# Fitting a Nanobody to a Small-Residue Surface on a RidA Family Protein

Some protein surfaces offer a binder obvious handholds. This one, on a RidA family protein from an unclassified Streptomyces, offers few. Much of the site is alanine and glycine, which are small and nearly featureless, so a binder has to fit closely to gain anything from them. Among them stand a positively charged arginine, two large aromatic residues and a threonine that can hydrogen-bond. The binder, a nanobody, has to satisfy all of these at once.

Every structure and every binding outcome here is a computer prediction; nothing was measured in a laboratory.

Target sequence: MERTAVNPVTWSARWGFDQGVVVGGHTRTLYCSGQTAMSPDGTPQHEGDLGSQLELSLANLEAVLHGAGMSLAHLVRLSVYTTDVDLLMRHYGVLAGRLAAAGVAPPTTTLGVTRLAVEGQLVELEATAVA
Starting nanobody sequence: QVQLVESGGGLVQAGGSLRLSCAASGSFGSILRMGWYRQAPGKQRELVAVIFGSGLTGYADSVEGRSTISSDNAKNTVYLQLSSLKPEDTAVYYCNALFDDVEDPRTADEYWGQGTQVTVSS

Predicted structure:
Amino acid sequence: MERTAVNPVTWSARWGFDQGVVVGGHTRTLYCSGQTAMSPDGTPQHEGDLGSQLELSLANLEAVLHGAGMSLAHLVRLSVYTTDVDLLMRHYGVLAGRLAAAGVAPPTTTLGVTRLAVEGQLVELEATAVA
Amino acid sequence: QVQLVESGGGLVQAGGSLRLSCAASGSFGSILRMGWYRQAPGKQRELVAVIFGSGLTGYADSVEGRSTISSDNAKNTVYLQLSSLKPEDTAVYYCNALFDDVEDPRTADEYWGQGTQVTVSS
């Protein structure tokens, strides 16, 4: 599998993401559902605590990746949805740092939304991975 | 060319603290990110902490709550404060950095330091 970052500009590297990525020679693509701070029985956790919600959302994403025999190193696309962009950005280093530790800077979109589908959830991660 | 020079390693007792420094010198554009990795004997190199040019910081789980990464942009230097040190923190600590190219800011280059030994005795 080949993976090539495409950065006609480099400013996004200061935020831990590439402008684009070209992948080739992969044989499997994983499309993940949005991951939020849900316990395994579907109970929302950490109401009002975006930092803890981000950590659990990331752990839930890693569990889906692991179930496919993949890891954060296989991410090629990430979308981050939040009800409070300023608060998310104060915690964003957790996400960016974890991705840097995995050796990836997936192209990322971060958006503020009116609300997430589950009441009390403040952040949601949507990812695509390849192998 | 860019050089990264680490300092501040050494021998320390468990429960103690150390401050590692990494100074960048040479010809480079903007600092996109700087950080610290470590490698213990028989283990793979792992991230310890990172600071991005935006000011965002990230930490490995193993050091969260016990470490602080910071920068002095005037000196092109990044610091890692480690506290409550454990024997498991014994490793060679490497500075890592990503910079823009001075002549083409659309090109970024990654650099590594030679490493500094941290040894935590029980």

Residues are numbered sequentially along each chain, not by an antibody numbering scheme.

## The site and the starting grip

The target's Arg14 sits at the center of the modelled interface. The binder's Ser54, in CDR2, holds it with a backbone-to-backbone hydrogen bond and a side-chain hydrogen bond to Arg14's backbone. Ser30, in CDR1, also hydrogen-bonds to Arg14. Binder Leu32 lies against the target's Thr10, Ala13 and Arg14, while framework Leu47 covers Ala101. One awkward spot is binder Glu64, which lies near the target's Glu55, a like charge.

Each round below introduces its mutations first, leaving room for a guess, and compares them with the baseline, the best design so far.

## CDR2 and CDR3 across Trp15 and Thr10

Round 1 tests L56I/D100E. In the baseline, CDR2's Leu56 packs against the target's Trp15 and Tyr92, and CDR3's Asp100 hydrogen-bonds to Thr10. What this variant is predicted to do to binding, relative to the baseline, is essentially nothing, so the baseline stays. Ile56 and Glu100 keep those contacts, though Ser30 loses its hydrogen bond to Arg14. Both swaps preserve chemical character, which probably explains the small effect.

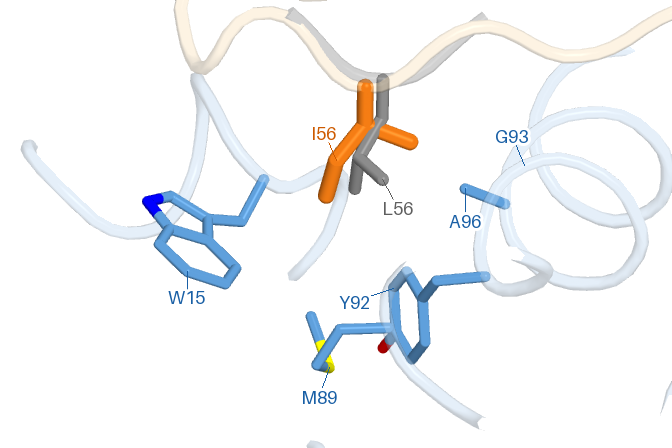
Close-up of L56I, with the old side chain gray, the new one orange and target residues Trp15, Met89, Tyr92, Gly93 and Ala96 blue. The close-ups each come from a single predicted structure, whose polar contacts are dashed; some don't hold up in repeat predictions, and the text doesn't count them.

Round 2 tests F52Y/P105I. CDR2's Phe52 rests on the target's Arg14, Gly16 and Ala96; CDR3's Pro105 hydrogen-bonds through its backbone to Thr10. The model expects this variant to bind the target far less tightly than the baseline, which is kept. No reliable placement emerges, so new contacts cannot be read. Tyrosine adds a polar hydroxyl to a ring that sits partly against small nonpolar residues, a possible cost, but the two mutations cannot be separated.

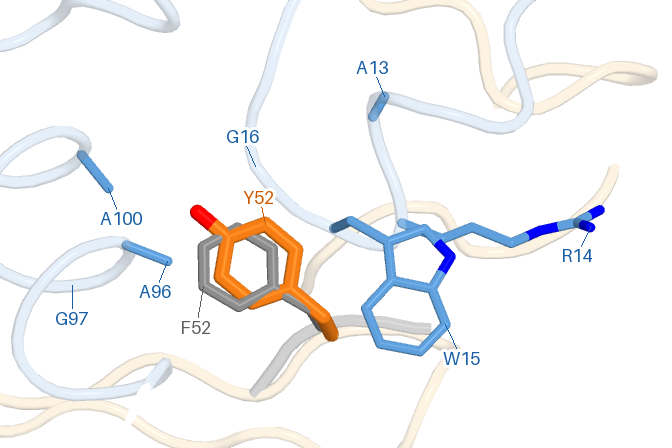
Close-up of F52Y laid onto the earlier design's pose, with target residues Ala13, Arg14, Trp15, Gly16, Ala96, Gly97 and Ala100.

Round 3 tests L56Y/D100S, returning to Leu56 on Trp15 and Tyr92 and to Asp100 with its hydrogen bond to Thr10. Engineered into the baseline, the pair is predicted to preserve binding, and the baseline is unchanged. Tyr56 now packs on Trp15, Met89, Tyr92 and Gly93, and its side chain hydrogen-bonds to Met89's backbone. Gly53 gains a backbone hydrogen bond to Arg14. Against that, Ser100 hardly meets Thr10, Ser30 loses its hydrogen bond to Arg14, and Ser54 loses its packing there. Glu64 also moves away from Glu55. Gains and losses may roughly cancel.

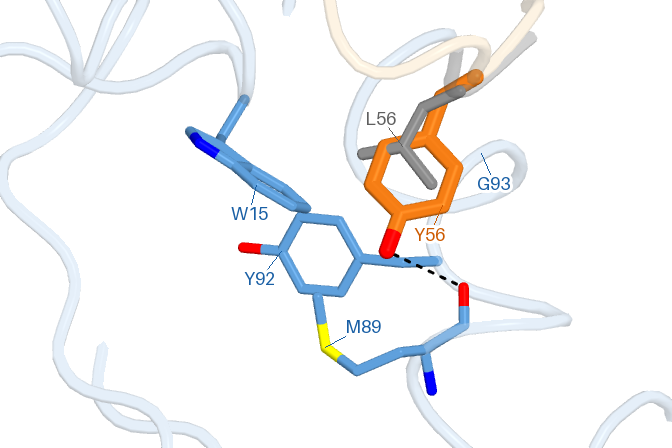
Close-up of L56Y, with target residues Trp15, Met89, Tyr92 and Gly93.

Round 4 tests G53S/R106Y. Gly53, in CDR2, only grazes the target's Arg14, while CDR3's Arg106 packs on Pro8. The predicted binding call is a large loss, and the baseline stands. The modelled complex is too uncertain to show what the new residues touch. Any replacement for glycine adds a side chain beside Arg14, so crowding is one possibility; the change at 106 may matter as much.

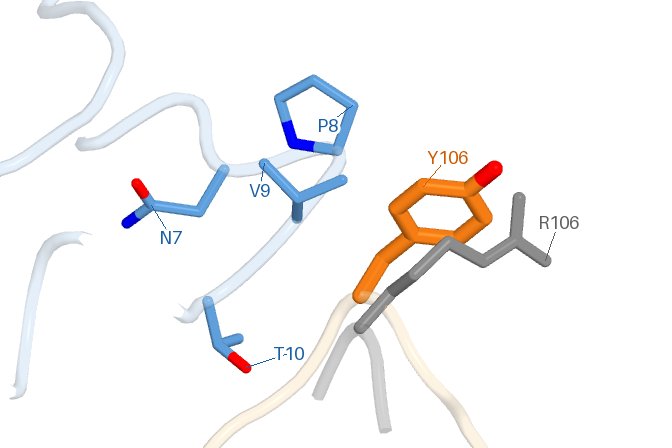
Close-up of R106Y laid onto the earlier design's pose, with target residues Asn7, Pro8, Val9 and Thr10.

## CDR1 and CDR2 around Arg14

Round 5 tests S30E/S54G, altering both serines that hydrogen-bond to the target's Arg14. Ser54 also packs on Arg14 and Trp15. Following this change, the target is expected to be bound far worse than by the baseline, which remains in place. The prediction gives no dependable new pose. Glycine has no side chain with which to replace Ser54's side-chain hydrogen bond, a plausible part of the loss. Charge alone would not predict trouble from Glu30, since glutamate and arginine attract.

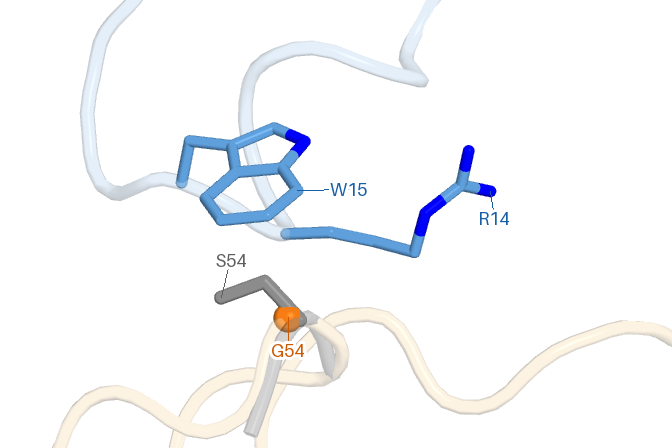
Close-up of S54G, with target residues Arg14 and Trp15.

Round 6 tests V50D/F52W. CDR2's Val50 lightly touches the target's Gly97, and Phe52 packs on Arg14, Gly16 and Ala96. The computed effect on binding is strongly unfavorable, and the baseline is retained. Again, the new contacts cannot be assigned with confidence. Aspartate puts a charge where a nonpolar side chain sat beside glycine, which may be costly, but the larger tryptophan could also contribute.

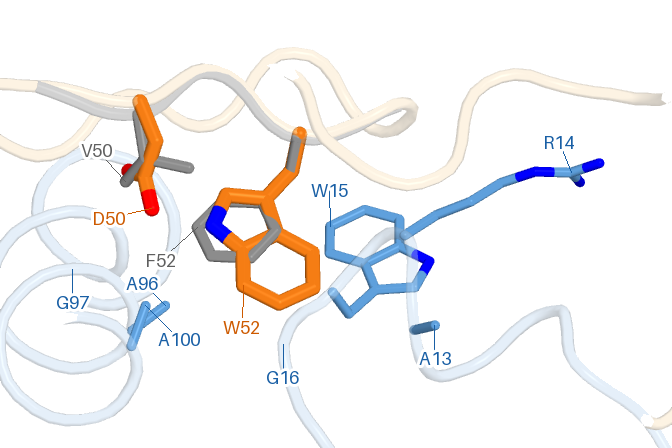
Close-up of F52W and V50D laid onto the earlier design's pose, with target residues Ala13, Arg14, Trp15, Gly16, Ala96, Gly97 and Ala100.

Round 7 tests I31V/T107V. Ile31, in CDR1, makes slight contact with the target's Arg14; Thr107, in CDR3, does the same with Thr10. What this variant is predicted to do to binding is improve it, so it becomes the new baseline, carrying Val31 and Val107. Both valines keep the same slight contacts as their predecessors. The contacts therefore do not explain the gain, nor do they show which mutation matters more.

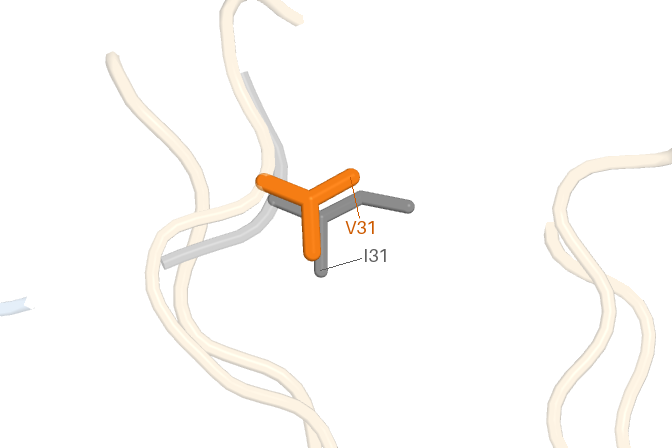
Close-up of I31V, with no target residue close enough to be drawn.

## CDR3 along Thr10 and Pro8

Round 8 tests L56I/D100E again, now on the new baseline. Leu56 still packs on the target's Trp15 and Tyr92, and Asp100 still hydrogen-bonds to Thr10. This time the variant is predicted to bind less tightly than the baseline, which is kept. Yet Ile56 retains its packing, and Glu100 both hydrogen-bonds to and packs on Thr10. The contacts offer no explanation. The same pair made little difference in round 1, so its effect seems to depend on the surrounding sequence.

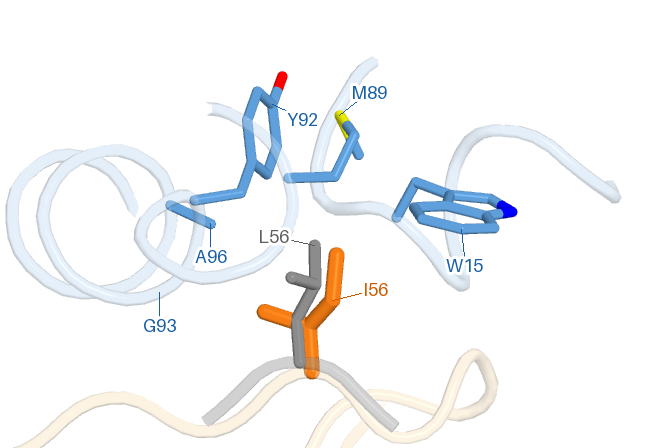
Close-up of L56I, with target residues Trp15, Met89, Tyr92, Gly93 and Ala96.

Round 9 tests D100E/D109H. Asp100 hydrogen-bonds to the target's Thr10, while Asp109, also in CDR3, has no steady target contact. Engineered into the baseline, the pair is predicted to loosen binding greatly, so it is not carried forward. The whole pose shifts. Glu100 merely skims Thr10 and Arg14, and His109 still contacts nothing steadily. Phe52 gains packing on Trp15, but Leu32 loses Thr10 and Leu47 loses Ala101; Glu64 moves away from Glu55. The lost nonpolar packing may outweigh the gain.

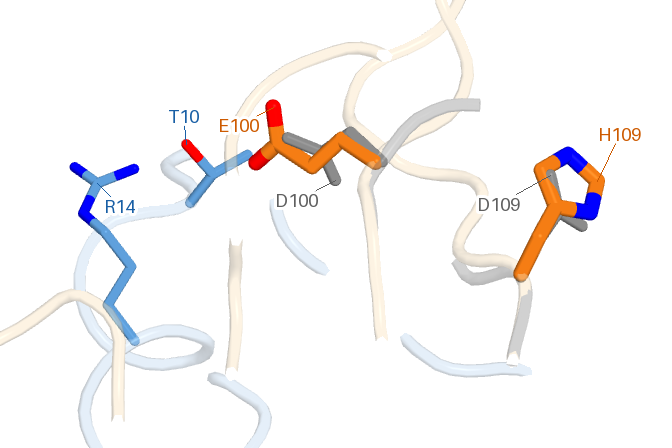
Close-up of D100E and D109H, with the old binder laid onto the new pose and target residues Thr10 and Arg14.

Round 10 tests S30Y/F52I. In the current baseline, Ser30 only brushes the target's Arg14, while Phe52 still packs on Arg14, Gly16 and Ala96. The predicted binding call is a large loss, and the baseline holds. No trustworthy arrangement of the new side chains results. Isoleucine lacks phenylalanine's aromatic ring, but Tyr52 and Trp52 had rings and also appeared in poor variants. Phenylalanine's particular combination of size and nonpolar character may be what suits this spot.

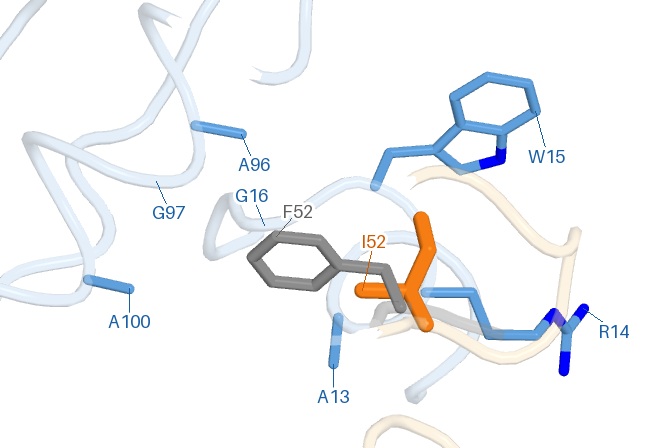
Close-up of F52I laid onto the earlier design's pose, with target residues Ala13, Arg14, Trp15, Gly16, Ala96, Gly97 and Ala100.

Round 11 tests R106L/A108H. Arg106 packs on the target's Pro8, and nearby Ala108 lightly touches Thr10. Following this change, the target is expected to be bound far worse than by the baseline, which stays. Leu106 still packs on Pro8, while His108 grazes Asn7 and Ala13 instead of Thr10. Leu32's packing on Thr10 and Asp100's hydrogen bond to it both disappear. Histidine is larger and more polar than alanine, so it may disturb this area, though Leu106 could share the blame.

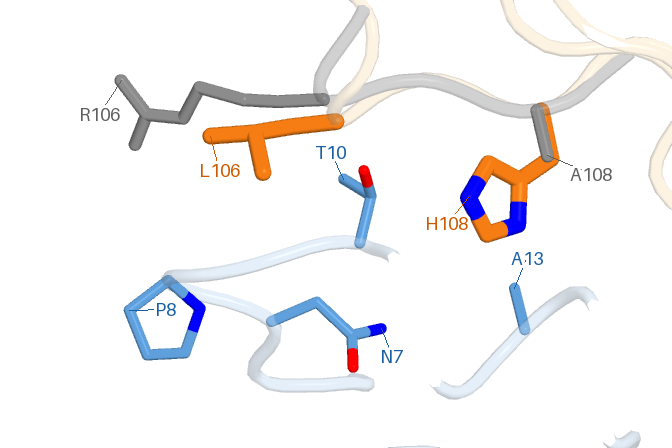
Close-up of R106L and A108H, with the old binder laid onto the new pose and target residues Asn7, Pro8, Thr10 and Ala13.

## CDR2 beside Tyr92 and Gly97, with its CDR3 neighbors

Round 12 tests L56T/D100N. Leu56 packs on the target's Trp15 and Tyr92; Asp100 hydrogen-bonds to Thr10. The computed effect on binding is strongly unfavorable, and the baseline is unchanged. Asn100 keeps the hydrogen bond, but Thr56 reaches only Tyr92. The pose shifts, costing Leu32 its packing on Thr10 and Ser54 its packing on Arg14, and separating Glu64 from Glu55. Threonine is smaller and more polar than leucine, which may explain the lost Trp15 contact.

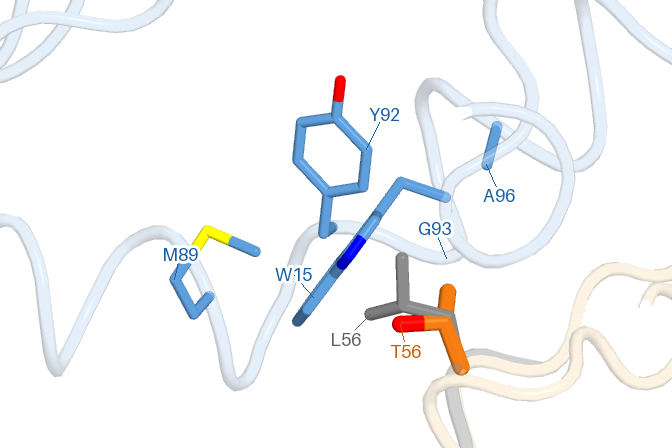
Close-up of L56T, with target residues Trp15, Met89, Tyr92, Gly93 and Ala96.

Round 13 tests G58V/D100E. CDR2's Gly58 lies close to the target's Gly93 and Gly97 with only light contact, and Asp100 hydrogen-bonds to Thr10. What this variant is predicted to do to binding is reduce it greatly, so the baseline remains. The model cannot place the altered interface reliably. Valine adds bulk where glycine had no side chain, a likely strain, though Glu100 is a second suspect.

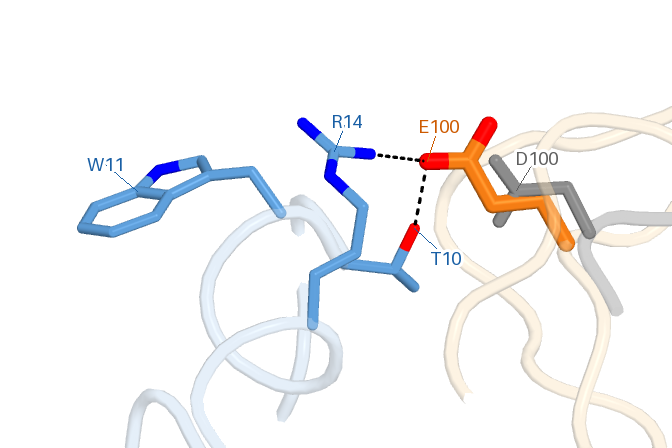
Close-up of D100E, with target residues Thr10, Trp11 and Arg14.

Round 14 tests L56I/L98E. Leu56 packs on the target's Trp15 and Tyr92, while CDR3's Leu98 just touches Ala13. This variant is predicted to bind more tightly than the baseline and replaces it, adding Ile56 and Glu98. Ile56 keeps both aromatic contacts, and Glu98 still just touches Ala13. Arg106 gains packing on Val9, but Leu32 loses packing on Thr10 and Asp100 loses its hydrogen bond there. This mixed exchange does not clearly explain the improvement or isolate either mutation.

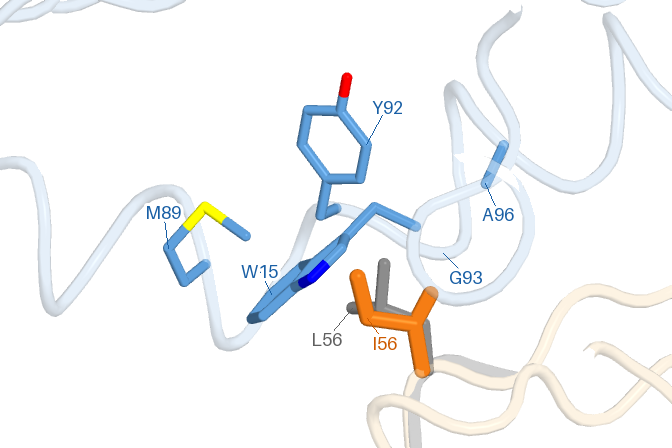
Close-up of L56I, with target residues Trp15, Met89, Tyr92, Gly93 and Ala96.

Round 15 tests G53Y/R106K. Gly53 skims the target's Arg14, and Arg106 now packs on both Pro8 and Val9. Engineered into the baseline, the pair is predicted to loosen binding greatly, and the baseline is kept. No dependable new contacts can be described. Tyrosine brings far more bulk than glycine, so crowding near Arg14 is again plausible. Lysine preserves the positive charge at 106, so loss of charge cannot be the explanation.

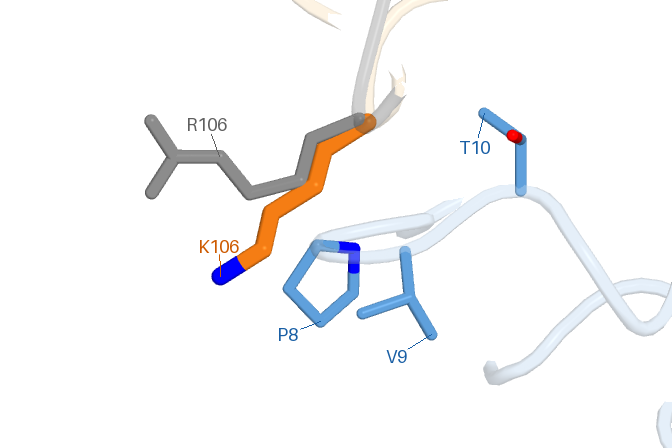
Close-up of R106K laid onto the earlier design's pose, with target residues Pro8, Val9 and Thr10.

## The assembled interface

The best design is the round 14 variant, which carries I31V, L56I, L98E and T107V. It is predicted to bind far better than the starting nanobody, and its modelled interface is confident. Ser30 and Ser54 hydrogen-bond to the target's Arg14, and Asp100 now forms a salt bridge with it.

Final nanobody sequence: QVQLVESGGGLVQAGGSLRLSCAASGSFGSVLRMGWYRQAPGKQRELVAVIFGSGITGYADSVEGRSTISSDNAKNTVYLQLSSLKPEDTAVYYCNAEFDDVEDPRVADEYWGQGTQVTVSS

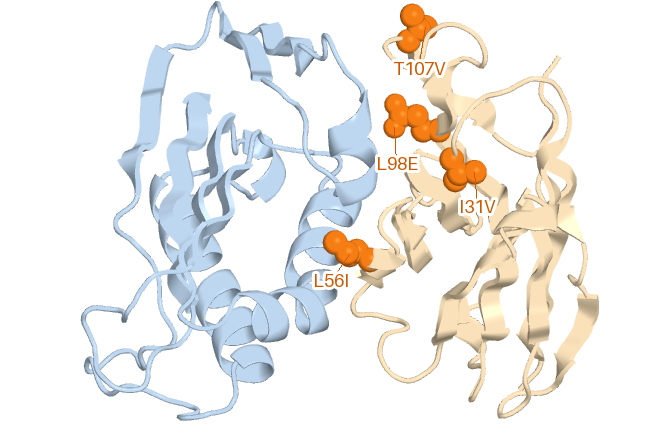
The whole final complex, with the target pale blue, the binder pale orange and the side chains that differ from the start shown as orange spheres.

## What this target wants from a binder

The predictions favor a binder that surrounds Arg14 with complementary partners: serine at 54 for hydrogen bonds, serine at 30, and aspartate at 100. Glutamate at 100 is no dependable substitute: its pairs ranged from neutral to far worse.

Against Trp15 and Tyr92, position 56 favors a substantial side chain with nonpolar surface. Isoleucine and tyrosine both appear in variants that hold their own, whereas threonine appears in a poor one. Phenylalanine at 52 looks hard to replace, since tyrosine, tryptophan and isoleucine all accompanied large predicted losses.

Close to the target's small residues, the predictions favor leaving Gly53 and Gly58 without side chains and keeping Val50 uncharged. In CDR3, they favor Pro105, whose backbone reaches Thr10, and Arg106, which packs on Pro8 and Val9. Histidine at 108 or 109 is best avoided.

These lessons keep some doubt, because every round changed two residues at once. The benefits seen with Val31, Val107 and Glu98 are not explained by their contacts, and the uneasy closeness of Glu64 to Glu55 was never tested directly.